User: The target is a bacterial DUF961 domain-containing protein: MNQQIILLYAGQYRIVDERTGEINEGVTCNYYFNTNLTAEDHENGTKGTRPAKGVMDYETMSKIKKAPALYNAEFELKIGADMKPVLRVKDLEFVDEVQIVPLGVLQAAAAAETGDSKEAKDSKVSKEVKK

The starting minibinder is: SSKKEREVRRIFQKVLRELEKEYGDKISRMELIKLALKRIAKDHPEIARFFRKHLAVVEEELESLGINDELADELYQQGLEQLMQKYARMN

In silico complex, binder last:
Amino acid sequence: MNQQIILLYAGQYRIVDERTGEINEGVTCNYYFNTNLTAEDHENGTKGTRPAKGVMDYETMSKIKKAPALYNAEFELKIGADMKPVLRVKDLEFVDEVQIVPLGVLQAAAAAETGDSKEAKDSKVSKEVKK
Amino acid sequence: SSKKEREVRRIFQKVLRELEKEYGDKISRMELIKLALKRIAKDHPEIARFFRKHLAVVEEELESLGINDELADELYQQGLEQLMQKYARMN
Repeated sequence: MNQQIILLYAGQYRIVDERTGEINEGVTCNYYFNTNLTAEDHENGTKGTRPAKGVMDYETMSKIKKAPALYNAEFELKIGADMKPVLRVKDLEFVDEVQIVPLGVLQAAAAAETGDSKEAKDSKVSKEVKK
Repeated sequence: SSKKEREVRRIFQKVLRELEKEYGDKISRMELIKLALKRIAKDHPEIARFFRKHLAVVEEELESLGINDELADELYQQGLEQLMQKYARMN
């Protein structure tokens, strides 16, 4: 079963242990499950939402065309030797580009876009605001 | 240790089949597994304690991520399968 995510970062690594010749390789990534992020305050004083941290096979990097971007992601759960669950990104399919734009910039762009029409439009982050 | 894994799997499969007959599609897979643990606790309290403890950690991780219910059920089931392997290796 797939879920959409905003992939923020992906970094491929390959490290060879000089003593044993063992290869440690993969992709580390950061992403959000919620594709409609808004500013958020928490009861404990925390601000915002920390992105999830994930890992992928080294070869999966070839499916990462851009970041930040919207992907359909397939997940699997792995429980390590320490008995901690780790969510792995098993596969990705590119959906669309995304952009993080300050609300003021987006609102100004929307107002300029609708300069012929009477009412400047609203503050929401949206592709239809930009042309 | 594969004998232990087959034994634990057999215990879960028996109870889950019974619960599937009783509840059908009325409750989620995660909820079925939780009910199974309650039944297993009567005859196998050590197994039930192990799985309840570690599946609680899995559930908490899944809730913190805000994933949809269908994916959460699938990943919770994957957690159960892997814990069967872990339990067998430890015992």

Where do they meet?

Advisor: The binder's third and fourth helices and their connecting loop cover the target's strands from Phe75 to Leu87, plus its Met1, Gln3 and Phe33. All structures and outcomes here are computed, not measured, so real binding may differ.

User: The first trial is V58W+G79M+K86W. Val58 rests on target Leu77 and Pro85, Gly79 grazes target Leu77 and Ile79, and Lys86 hydrogen-bonds to the backbone of target Ile79 and Gly80. Does this undermine the starting interface?

Advisor: Yes, predicted binding is far worse. No reliable pose emerges, perhaps because three bulkier side chains crowd the interface. The starting design remains the incumbent, the best so far.

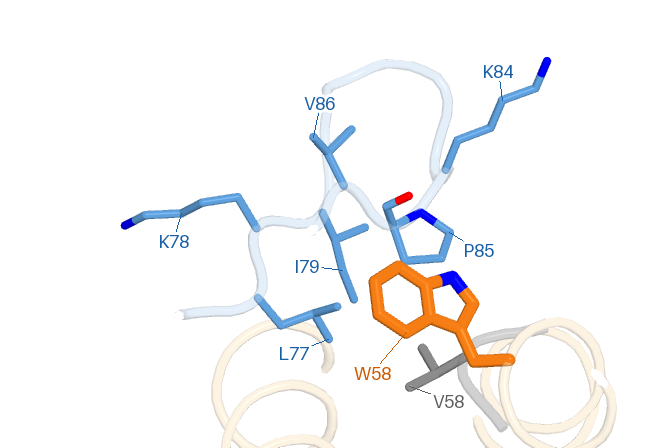
V58W overlaid on the earlier pose near target Leu77 and Pro85, with the old side chain gray, the new orange and target residues blue. Here and below, any dashes link polar atoms that lie close in one sampled model; the discussion ignores those that don't recur across predictions.

User: Leu65, in helix 3, contacts target Phe33 and Leu87, and loop residue Ile67 contacts target Gln3 and Phe33. Does L65Q+I67V do anything to binding?

Advisor: Yes, it strengthens predicted binding and becomes the incumbent. Gln65 lies against target Ala52 and Leu87, while Val67 keeps only Phe33. The pair may fit this edge better, but neither substitution can be credited alone.

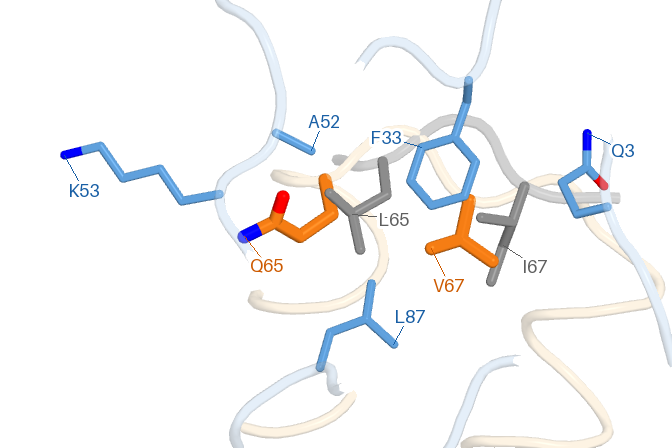
L65Q+I67V near target Phe33, Ala52 and Leu87.

User: In helix 4, Glu74 hydrogen-bonds to target Met1's backbone, Gly79 grazes the target and Arg89 makes no lasting contact. Does E74Y+G79A+R89D make a better or worse binder?

Advisor: A better one, as modelled, and all three carry forward. Tyr74 packs against target Met1, Ala79 still only grazes, and Asp89 stays clear. Aromatic packing or alanine's helix preference could be responsible.

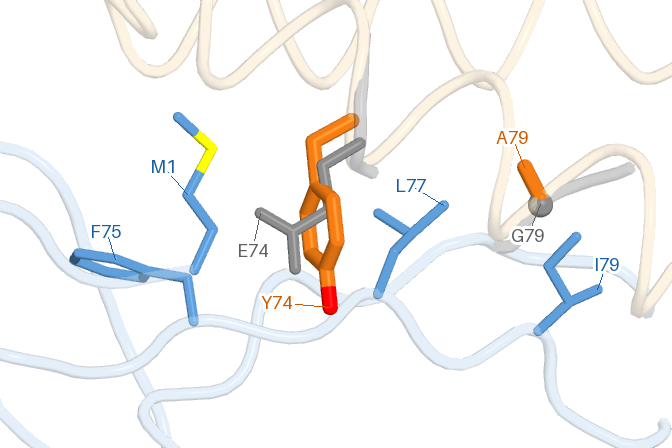
E74Y+G79A near target Met1, Leu77 and Ile79.

User: Phe50 touches target Met83, and Leu71 sits among target Met1, Gln3, Phe33 and Phe75. What would you expect from F50L+L71M?

Advisor: Probably weaker binding, so the incumbent stays. Leu50 loses target Met83, Met71 loses target Phe33, and Lys86 loses its bond to target Gly80. Thinner hydrophobic packing at either position could explain it.

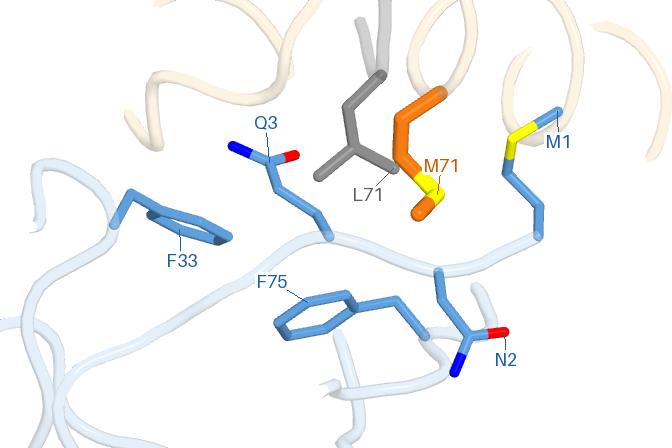
L71M among target Met1, Gln3, Phe33 and Phe75.

User: Glu70 lies against target Met1. Is E70K favourable?

Advisor: It is predicted to be neutral and is not kept. Lys70 makes the same contact, suggesting charge matters little here.

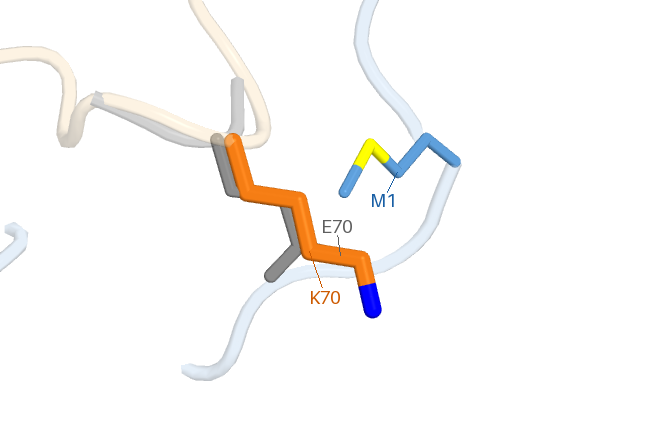
E70K beside target Met1.

User: Gln82 hydrogen-bonds to the backbone of target Leu77 and Ile79. Does Q82A undermine the incumbent?

Advisor: No, it keeps pace in the predictions, without replacing it. Ala82 only brushes target Ile79, and Lys86's bond to target Gly80 also goes. These bonds seem dispensable while the surrounding packing holds.

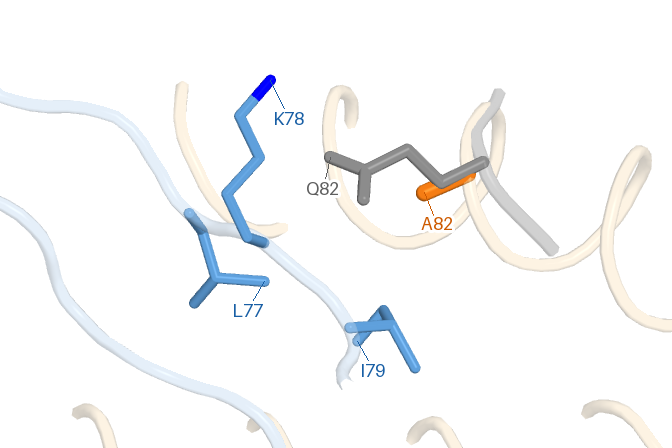
Q82A near target Leu77 and Ile79.

User: In the incumbent, Gln65 touches target Leu87 and hydrogen-bonds to target Lys53's backbone. Does Q65S do anything?

Advisor: Not really, predicted binding is similar, so Gln65 stays. Ser65 just skims target Phe33 and Leu87, and Leu71 loses target Phe33. Glutamine's hydrogen bond appears optional.

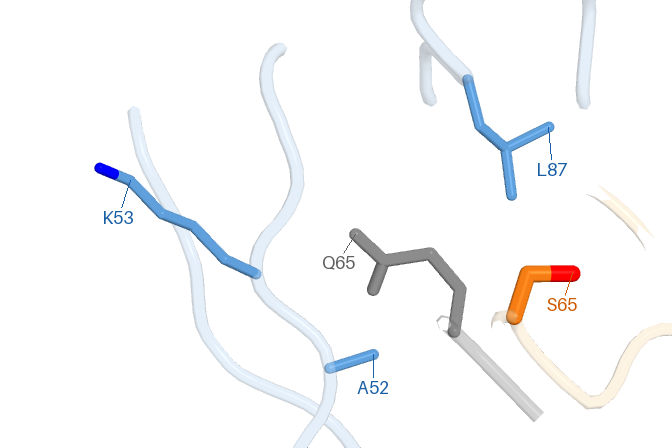
Q65S near target Ala52, Lys53 and Leu87.

User: His44, in a loop, has no stable target contact. Is the binder better or worse with H44R?

Advisor: Neither, it is modelled as comparable and is set aside. Arg44 is also away from the target, which likely explains why.

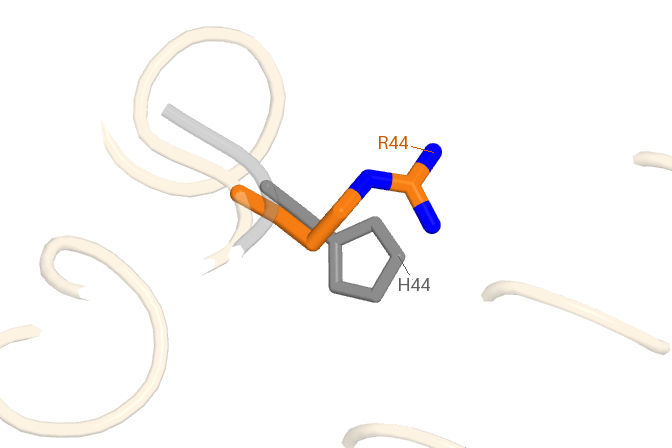
H44R, with no target residue close enough to draw.

User: Asn68 hydrogen-bonds to target Gln3, Leu71 sits against target Met1, Gln3, Phe33 and Phe75, and Gln78 bonds to target Leu77's backbone. What should N68S+L71W+Q78N do?

Advisor: Probably weaken binding greatly, so it is dropped. The shorter Ser68 and Asn78 lose those hydrogen bonds, while Trp71 trades target Phe33 for Glu74. Tryptophan may be too bulky, though the effects cannot be separated.

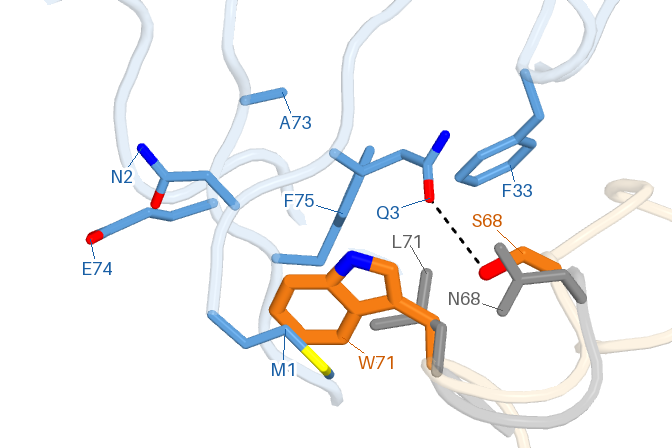
L71W+N68S near target Gln3, Phe33, Glu74 and Phe75.

User: Is N68P favourable, given that loop residue Asn68 bonds to target Gln3?

Advisor: Yes, it is predicted to be favourable and becomes the incumbent. Pro68 gives up the bond and rests on target Phe33, while binder Leu75 gains contact with target Phe75. Proline plausibly suits the aromatic ring and stiffens the loop.

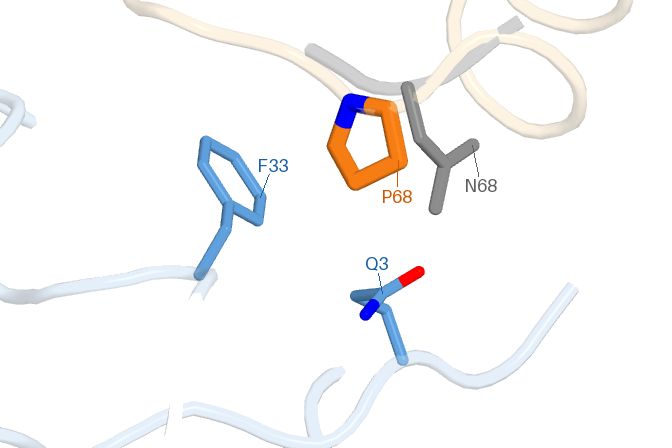
N68P near target Gln3 and Phe33.

User: Binder Leu75 covers target Phe75, Glu76 and Leu77, and binder Leu83 meets target Ile79. Does L75E+L83A undermine the incumbent?

Advisor: Yes, severely in the predictions, and it is discarded. No dependable pose is found. A charge on a hydrophobic patch and a shortened side chain could both disrupt packing.

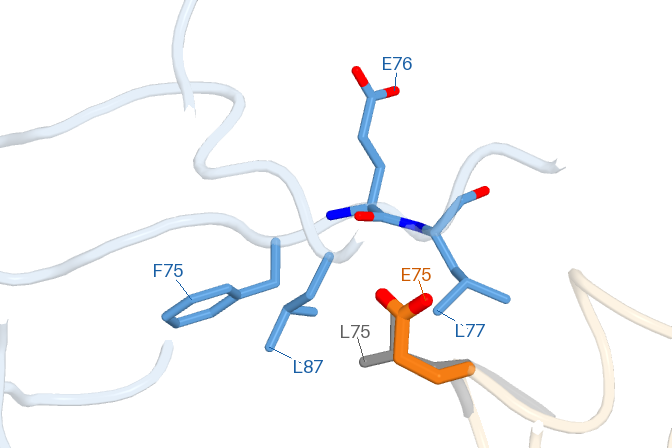
L75E overlaid on the earlier pose near target Phe75, Glu76 and Leu77.

User: Val67 sits on target Phe33. Does V67L affect binding?

Advisor: Yes, it weakens predicted binding, so Val67 stays. Leu67 still touches target Phe33, so contacts don't explain it. The loop may prefer a beta-branched residue, like valine or the original isoleucine.

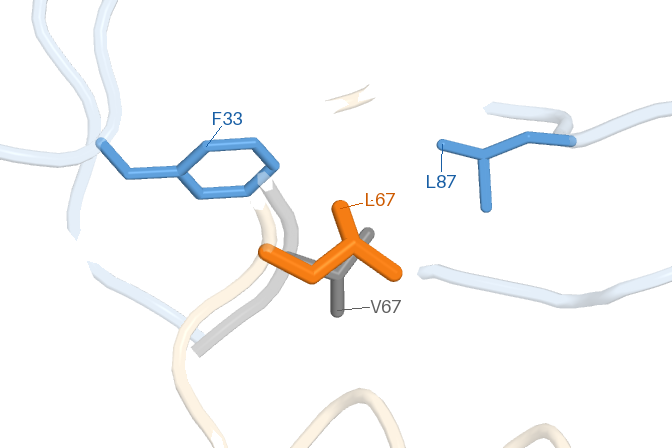
V67L near target Phe33 and Leu87.

User: Lys86 bonds to the backbone of target Ile79 and Gly80 and leans on target Ile79 and Met83. Better or worse with K86Y?

Advisor: Neither, predicted binding is comparable, and Lys86 stays. Tyr86 preserves those interactions and adds target Ala81, so the positive charge seems unnecessary.

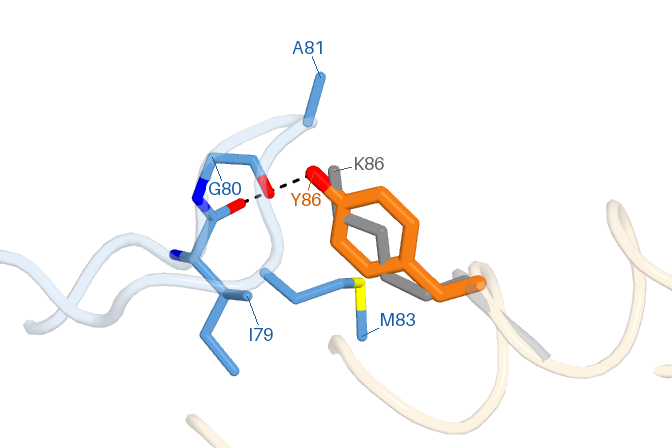
K86Y near target Ile79, Gly80, Ala81 and Met83.

User: Glu61 lies against target Pro85. What do you expect E61Q to do?

Advisor: Probably nothing, and it is not adopted. Gln61 keeps the contact and adds a hydrogen bond to that proline's backbone, which may merely replace one to water.

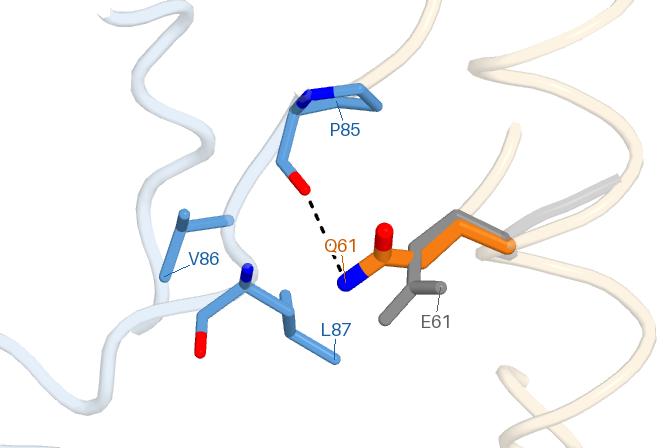
E61Q near target Pro85, Val86 and Leu87.

User: Met90, at the end of helix 4, touches target Met83. Is M90S favourable?

Advisor: It is computed to be neutral, leaving the incumbent in place. Ser90 loses the contact, perhaps harmlessly because Phe50, His54 and Lys86 also cover that methionine.

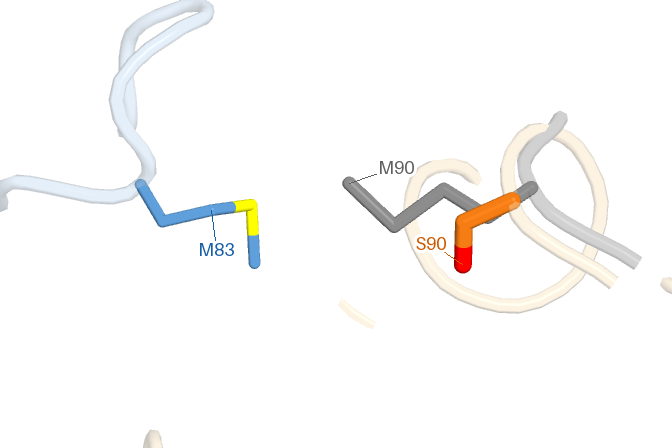
M90S beside target Met83.

User: Gln65 touches target Ala52 and Leu87 and bonds to target Lys53, while Leu83 contacts target Ile79. Does Q65E+L83K undermine the incumbent?

Advisor: Yes, predicted binding falls sharply, and neither is kept. Glu65 retains its bond but loses target Ala52. Lys83 keeps target Ile79 and bonds to target Met83's backbone, while Lys86 loses target Ile79 and Gly80. The new lysine may displace its neighbour, though Glu65 could contribute.

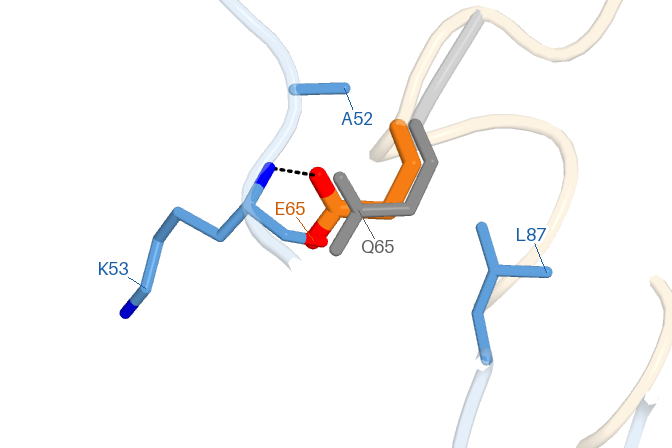
Q65E near target Ala52, Lys53 and Leu87.

User: Back at Glu70, against target Met1, does E70M do anything?

Advisor: Not really, it is neutral in the predictions and is not retained. Met70 touches the same residue, as glutamate and lysine do, suggesting a tolerant position.

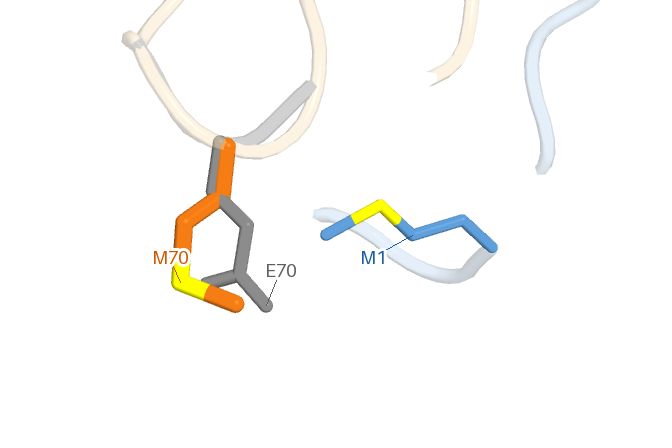
E70M beside target Met1.

User: Which design is best overall, and what does this target want?

Advisor: The best carries L65Q+I67V+N68P+E74Y+G79A+R89D: SSKKEREVRRIFQKVLRELEKEYGDKISRMELIKLALKRIAKDHPEIARFFRKHLAVVEEELESQGVPDELADYLYQQALEQLMQKYADMN

It is predicted to bind far better than the start, with a confidently modelled interface.

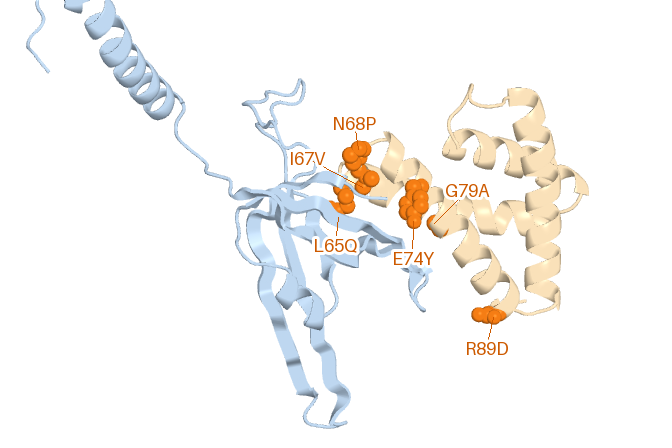
The final complex, with the target pale blue, the binder pale orange and changed side chains as orange spheres.

The predictions favour compact hydrophobic packing. The binder's Val67 and Pro68 suit target Phe33, and its Leu71, Leu75 and Leu83 cover target Phe33, Phe75, Leu77 and Ile79. Its Phe50 meets target Met83, its Val58 meets target Leu77 and Pro85, and its Tyr74 meets target Met1. Of these, only positions 67 and 68 are tested singly.

Polar contacts look more flexible. Binder position 65 accepts glutamine or serine, 86 accepts lysine or tyrosine, and 61, 70, 82 and 90 tolerate the single substitutions tried.

The predictions argue against leucine at binder position 67. From combined substitutions, and so less certainly, they also disfavour shrinking Phe50, enlarging Val58, replacing Leu71, shortening Gln78, or putting charge at 75 or 83.